The binder covered a patch of strands on a bacterial Imm33 domain-containing immunity protein, together with the adjoining loops and part of a helix. This surface mixed aromatic and aliphatic side chains with several glutamates. The binder was a 118-residue nanobody, numbered here sequentially rather than by an antibody scheme. All structures and binding effects below were computed, not measured.

Target: MGLGASIVSNNILRNKANIKWIFREDSVDELDNGWRFFSKIDTEEYLSHSENMSVCDWSTIVEIESAVLSIFNVPIGTELILIYEGEKKYFLDSNTGEKIF

Starting nanobody: EVQLVESGGGVVQPGRSLRLSCAASGFLMKYKVLHWVRQAPGKGLEWIGNIDTDGTTDYNPSLKSLVTISRDDSTNTLYLQMNSLRAEDTAIYYCARSRPFSYYLDYWGKGTLVTVSS

Structure prediction before any mutation:
Amino acid sequence: MGLGASIVSNNILRNKANIKWIFREDSVDELDNGWRFFSKIDTEEYLSHSENMSVCDWSTIVEIESAVLSIFNVPIGTELILIYEGEKKYFLDSNTGEKIF
Amino acid sequence: EVQLVESGGGVVQPGRSLRLSCAASGFLMKYKVLHWVRQAPGKGLEWIGNIDTDGTTDYNPSLKSLVTISRDDSTNTLYLQMNSLRAEDTAIYYCARSRPFSYYLDYWGKGTLVTVSS
């Protein structure tokens, strides 16, 4: 079993928008690594439909956005925002506003 | 420490308007969904509405014409404007937060009492 699977918005998988909202939550089964990835264009209505989300291996998420390599070990309960500034990317803790990585 | 503190409650006459404030500290409000909830004496909780991170609002349909929720992320403050107040609007009013894409309200204020009485 690799690094598990995550829940990801289909807007991310279909290249409609970049990753923005990132949550590490309790796992629902042994495969689930607890990571949830949502885009800036996602709405509560869109994500209320399970067909608009997919389960993806961690390696697939890394292929989409390699910056996530730096956050693998953050604890459950962590909530992050991925910020894009030119060619730089960094994560903010959405509770404290502090840059993490 | 995450805190939400409501203010602006008090006694008002029917037909009048009232604006409540909720001051947030210990977190950046701009990345959270903010909610107003009320509880009338002897009754259950009633969700009033919320305002998402992009400013989009959603309201309880029974209250939609009477309330407006707004936010000022630069001052970490949430507002509830209530118009045409009625006796049945007497309640404790709470602000609460959730993360985007969740309806679980993880932190609540202590509430502010609004009494609508002639």

## N50->R

N50, in the binder's CDR2, only grazed target E44. With N50->R, the modelled complex seemed more tightly bound, and this became the parent sequence. The arginine lay against E44, which lost its hydrogen bond to binder Y103. A long, positive side chain probably suited the glutamate.

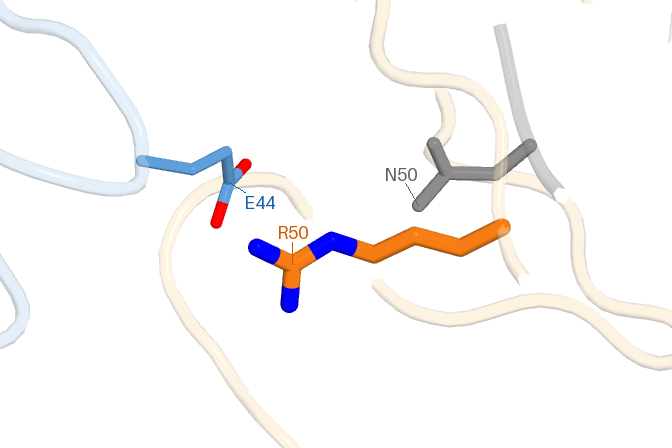
N50->R beside target E44, with the old side chain gray, the new one orange and the target blue. These views use one predicted model apiece and draw its polar contacts as dashes; the text counts only contacts that most of the models share.

## D52->Y

Nearby in CDR2, D52 touched target E44 despite their like charges. The D52->Y form was predicted to grip less tightly. Tyrosine still met E44, but binder T53 lost target W21, suggesting that the ring disturbed its neighbour.

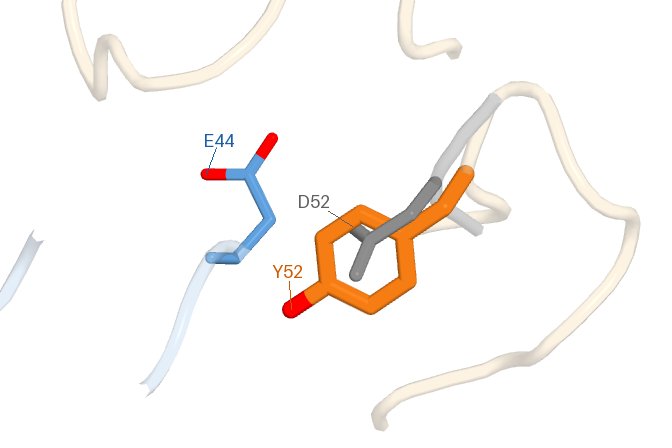
D52->Y beside target E44.

## D52->K/F101->N

This variant reversed the charge beside target E44 and replaced CDR3's F101, which contacted target W21, F38, D42, T43, E44 and L47. It was computed to lower affinity sharply, and no reliable binding pose emerged. I suspect the lost ring, though the two effects could not be separated.

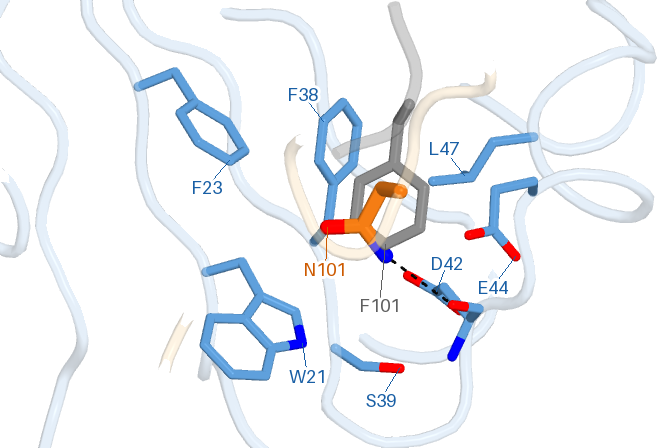
F101->N among target W21, F38, E44 and L47.

## L28->V/M29->F

In CDR1, L28 touched target T96 and G97 and made a backbone hydrogen bond with N95, while binder M29 had no lasting contact. The predicted binding of L28->V/M29->F improved on the parent sequence, and both mutations were kept. V28 now bonded to the backbone of target S94, binder K32 also met S94, and binder Y31 reached target L92. F29 stayed off the target. The loop apparently settled differently, through either mutation or both.

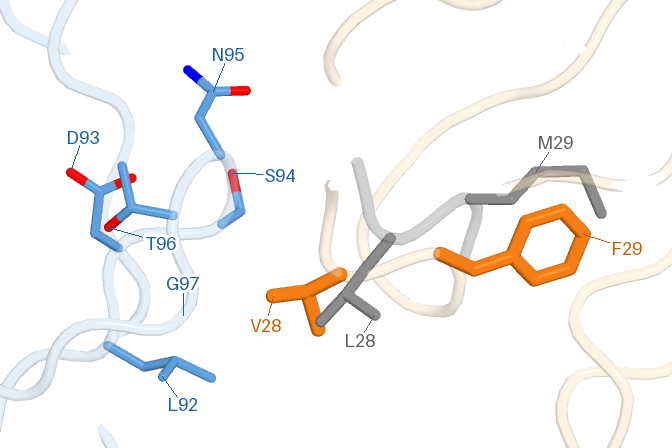
L28->V/M29->F along target L92 to G97.

## V33->T

CDR1's V33 made no consistent contact with the target. V33->T was a large loss for predicted binding. Threonine just brushed target E44, while binder V28 lost target S94 and binder F27 lost target N95. The two side chains are similar in shape, so the added polarity may have unsettled CDR1.

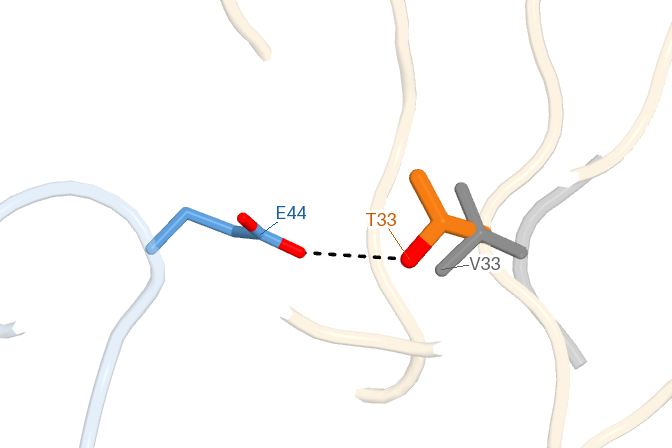
V33->T near target E44.

## D52->G

This mutation removed the binder carboxylate lying near target E44. Due to D52->G, the modelled interaction was undermined. Glycine made no stable contact, and binder V28's backbone bond slipped from target S94 back to N95. Since tyrosine had also lost ground, aspartate perhaps supported the local fold enough to outweigh any repulsion.

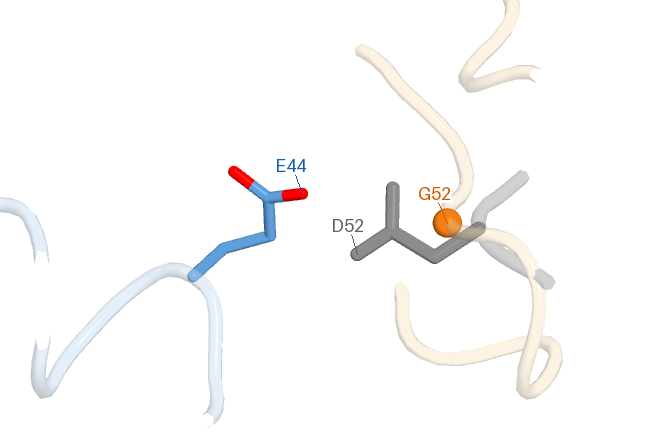
D52->G near target E44.

## F101->A

Binder F101 nestled against target W21, F38 and L47, its backbone hydrogen-bonded to E44. With F101->A, the predicted complex seemed far more loosely bound. The binder could not be placed with confidence, probably because a methyl group cannot cover that hydrophobic patch.

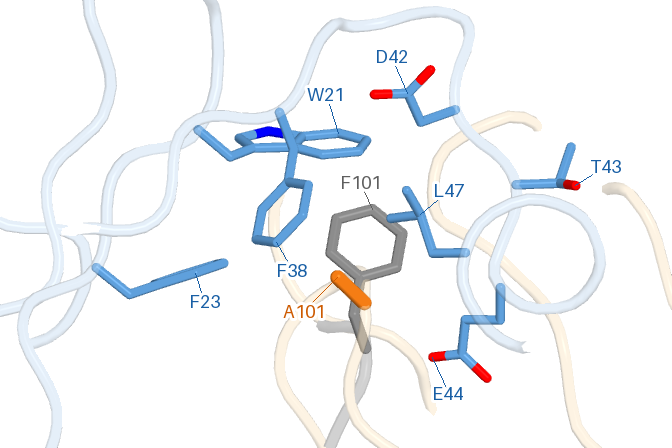
F101->A among target W21, F38, E44 and L47.

## V33->T/D52->Y

Two earlier mutations came together, at binder V33, clear of the target, and D52, near target E44. This form was expected to grip much less tightly. Y52 rested on E44 and T33 skimmed it, but binder V28's bond to target S94 disappeared. Neither mutation appeared to rescue the other.

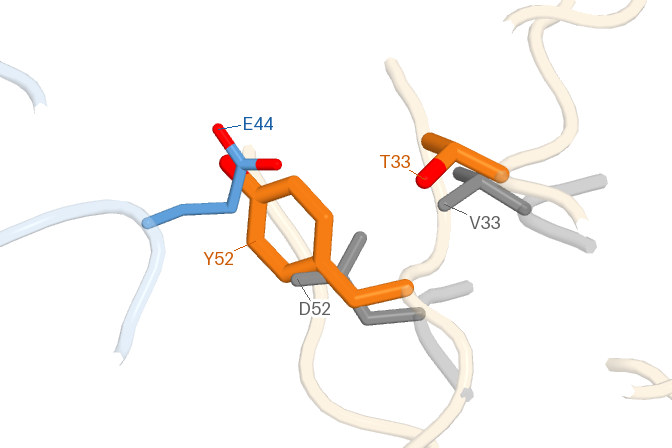
V33->T/D52->Y around target E44.

## V28->I/Y31->L

In CDR1, V28 held target S94, and Y31 lay across target W21, I81 and L92. Variant V28->I/Y31->L was predicted to be strongly affinity-lowering. I28 spread along target S94 to G97 without the backbone bond, and L31 exchanged target L92 for S94. Either the missing bond or the missing ring could have been responsible.

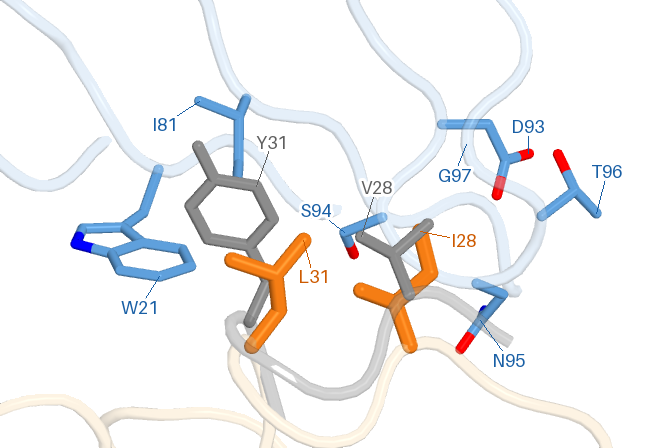
V28->I/Y31->L with target W21, I81 and D93 to G97.

## R99->V

CDR3's R99 leaned on target F23 and E79 and formed a salt bridge with E25. In computed binding, R99->V fell far behind the parent sequence. No dependable pose was found; valine presumably lacked the reach and charge for this acidic site.

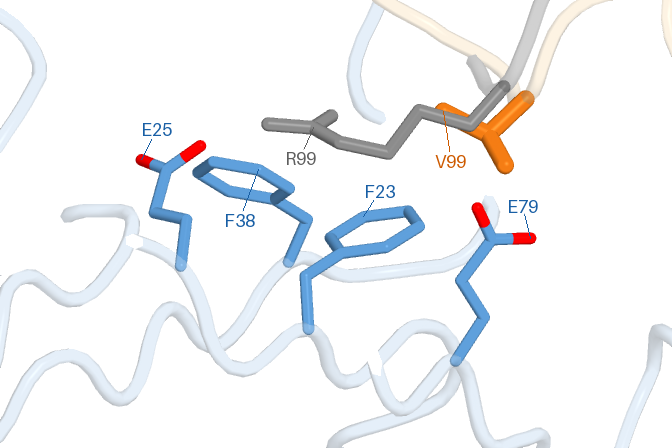
R99->V with target F23, E25, F38 and E79.

## Y103->D

By now, CDR3's Y103 had no persistent target contact. Y103->D was a gain for predicted binding and joined the parent sequence. The aspartate also stayed clear of the target, although binder D52 came to rest against target E44. The contacts did not really explain the gain.

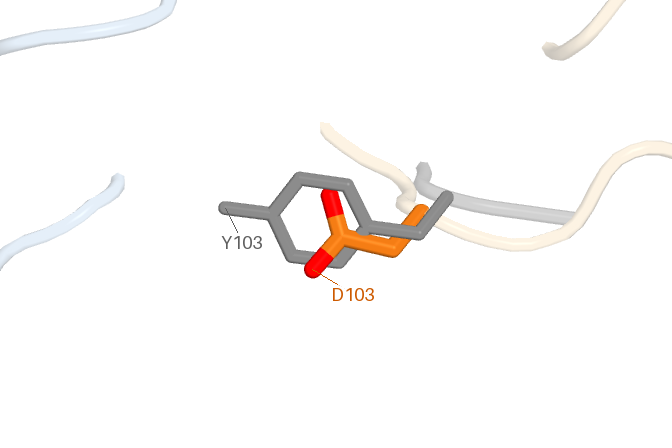
Y103->D, with no target residue close enough to draw.

## F101->G

This mutation stripped away the binder ring lying against target W21, F38 and L47. Due to F101->G, the computed interaction was severely weakened. Glycine kept only the backbone bond to target E44, and binder R97 lost its hydrogen bond to target N95. The backbone alone seemed unable to anchor CDR3.

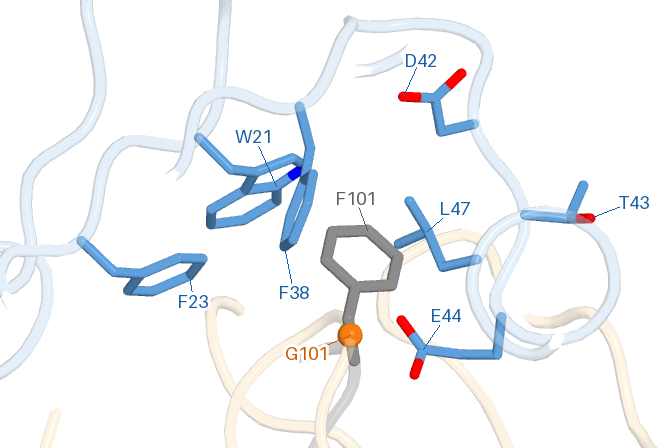
F101->G among target W21, F38, E44 and L47.

## R99->F/F101->M

Binder R99 paired with target E25, while F101 covered the patch around target W21. With R99->F/F101->M, the modelled complex seemed much looser. F99 touched a broad area, including target W21, F23 and I81, but could form no salt bridge. M101 kept target F38 and L47 but lost W21. The new packing apparently could not repay these combined losses.

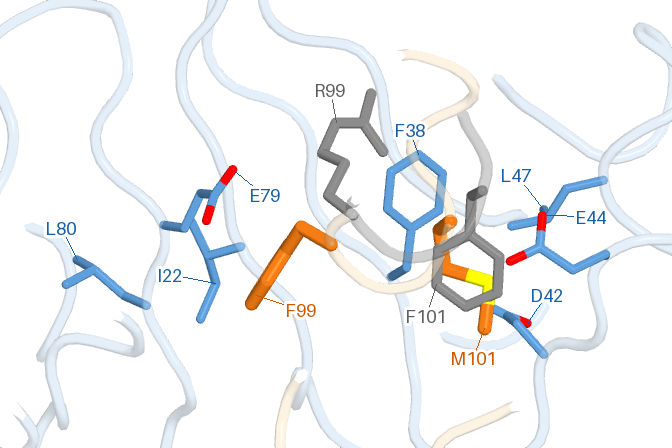
R99->F/F101->M with target F38, E44, L47 and E79.

## Y31->I/R50->N

Binder Y31 contacted target W21, I81 and L92, and R50, here reverted, contacted target E44. The Y31->I/R50->N form was predicted to hold on far less tightly, and its placement was uncertain. Asparagine had already ranked below arginine, so isoleucine's share of the loss was unclear.

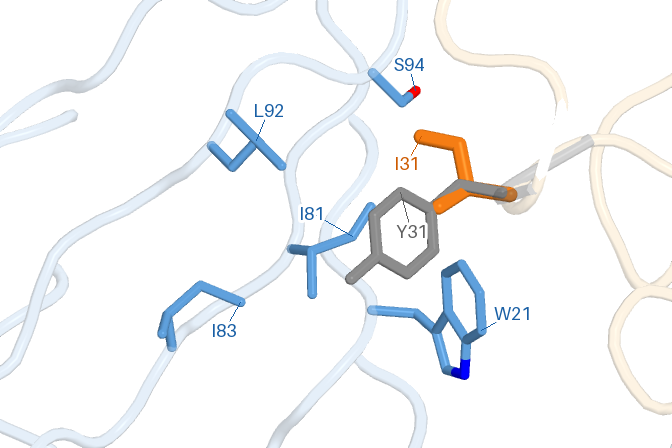
Y31->I, laid onto the earlier design's pose, near target W21, I81 and L92.

## R99->K

This mutation kept the positive charge of binder R99, which met target F23, E79 and E25. Variant R99->K was computed to roughly preserve affinity, and the parent sequence retained arginine. Lysine reproduced both the packing and the salt bridge. Set beside valine, this suggested that length and charge were what counted.

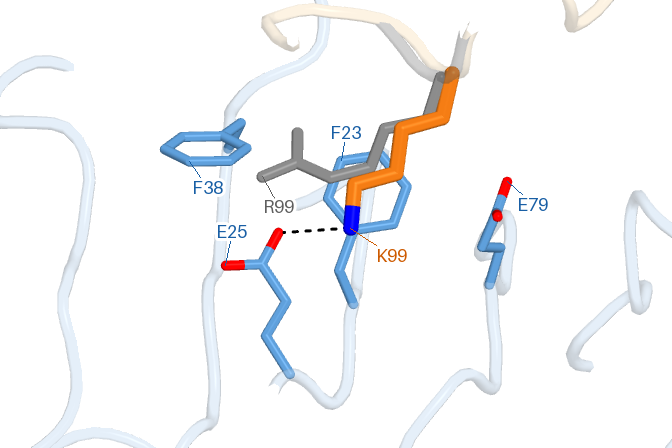
R99->K with target F23, E25, F38 and E79.

## F101->P

Besides packing its ring, binder F101 used its backbone to bond with target E44. F101->P was a large regression in predicted binding and gave no trustworthy pose. Proline lacks both the aromatic ring and a backbone NH, and may also have bent the loop.

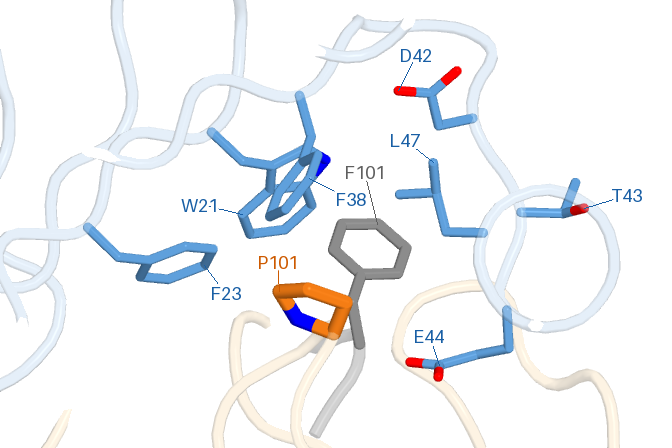
F101->P, laid onto the earlier design's pose, among target W21, F38, E44 and L47.

## P100->F/F101->K

In CDR3, P100 sat on target W21 and F23, next to the patch covered by binder F101. Due to P100->F/F101->K, the predicted interaction was badly undermined. F100 kept proline's contacts and added target T43, E44 and L47, while K101 touched target F38, L47 and M53 but lost W21. A charge among hydrophobic residues was probably costly, though losing proline's rigidity may also have mattered.

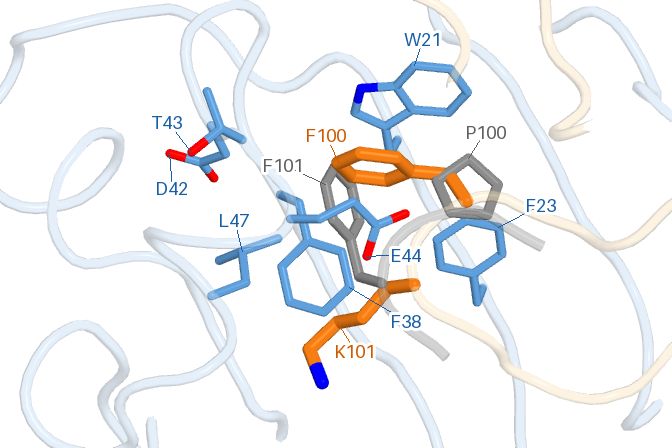
P100->F/F101->K among target W21, F23, F38, E44 and L47.

## What the predictions favored

The best design carried L28->V/M29->F/N50->R/Y103->D and was predicted to bind far better than the start, with a confidently modelled interface.

Final nanobody: EVQLVESGGGVVQPGRSLRLSCAASGFVFKYKVLHWVRQAPGKGLEWIGRIDTDGTTDYNPSLKSLVTISRDDSTNTLYLQMNSLRAEDTAIYYCARSRPFSDYLDYWGKGTLVTVSS

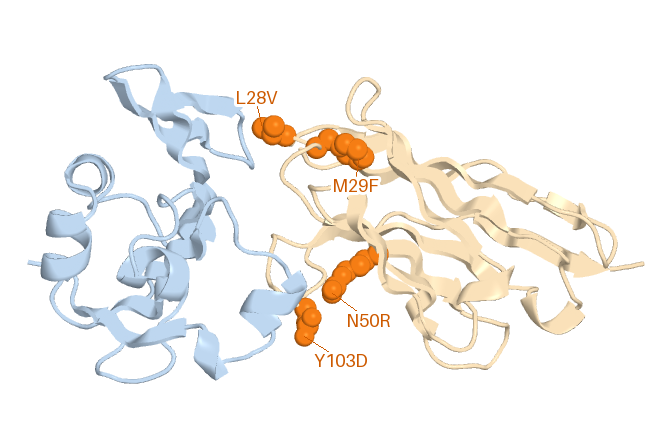
The final complex, with the target pale blue, the binder pale orange and side chains that differ from the start as orange spheres.

The predictions favored a CDR3 with phenylalanine at 101 against target W21, F38 and L47, and a long, positive side chain at 99 reaching target E25. In CDR2, they preferred arginine at 50 and aspartate at 52, both beside target E44. The best CDR1 had V28 with F29, a backbone bond to target S94 and a salt bridge from K32 to target E79. Binder Y31 and P100 both covered target W21, although neither was mutated alone. Off the contact surface, valine at 33 and aspartate at 103 were preferred.

The predictions argued against shrinking binder F101, removing the charge at 99, putting threonine at 33, or replacing D52 merely because it faced a like charge. Larger hydrophobic side chains that touched more of the target did not compensate in variants that also gave up an aromatic contact, a salt bridge or a backbone bond.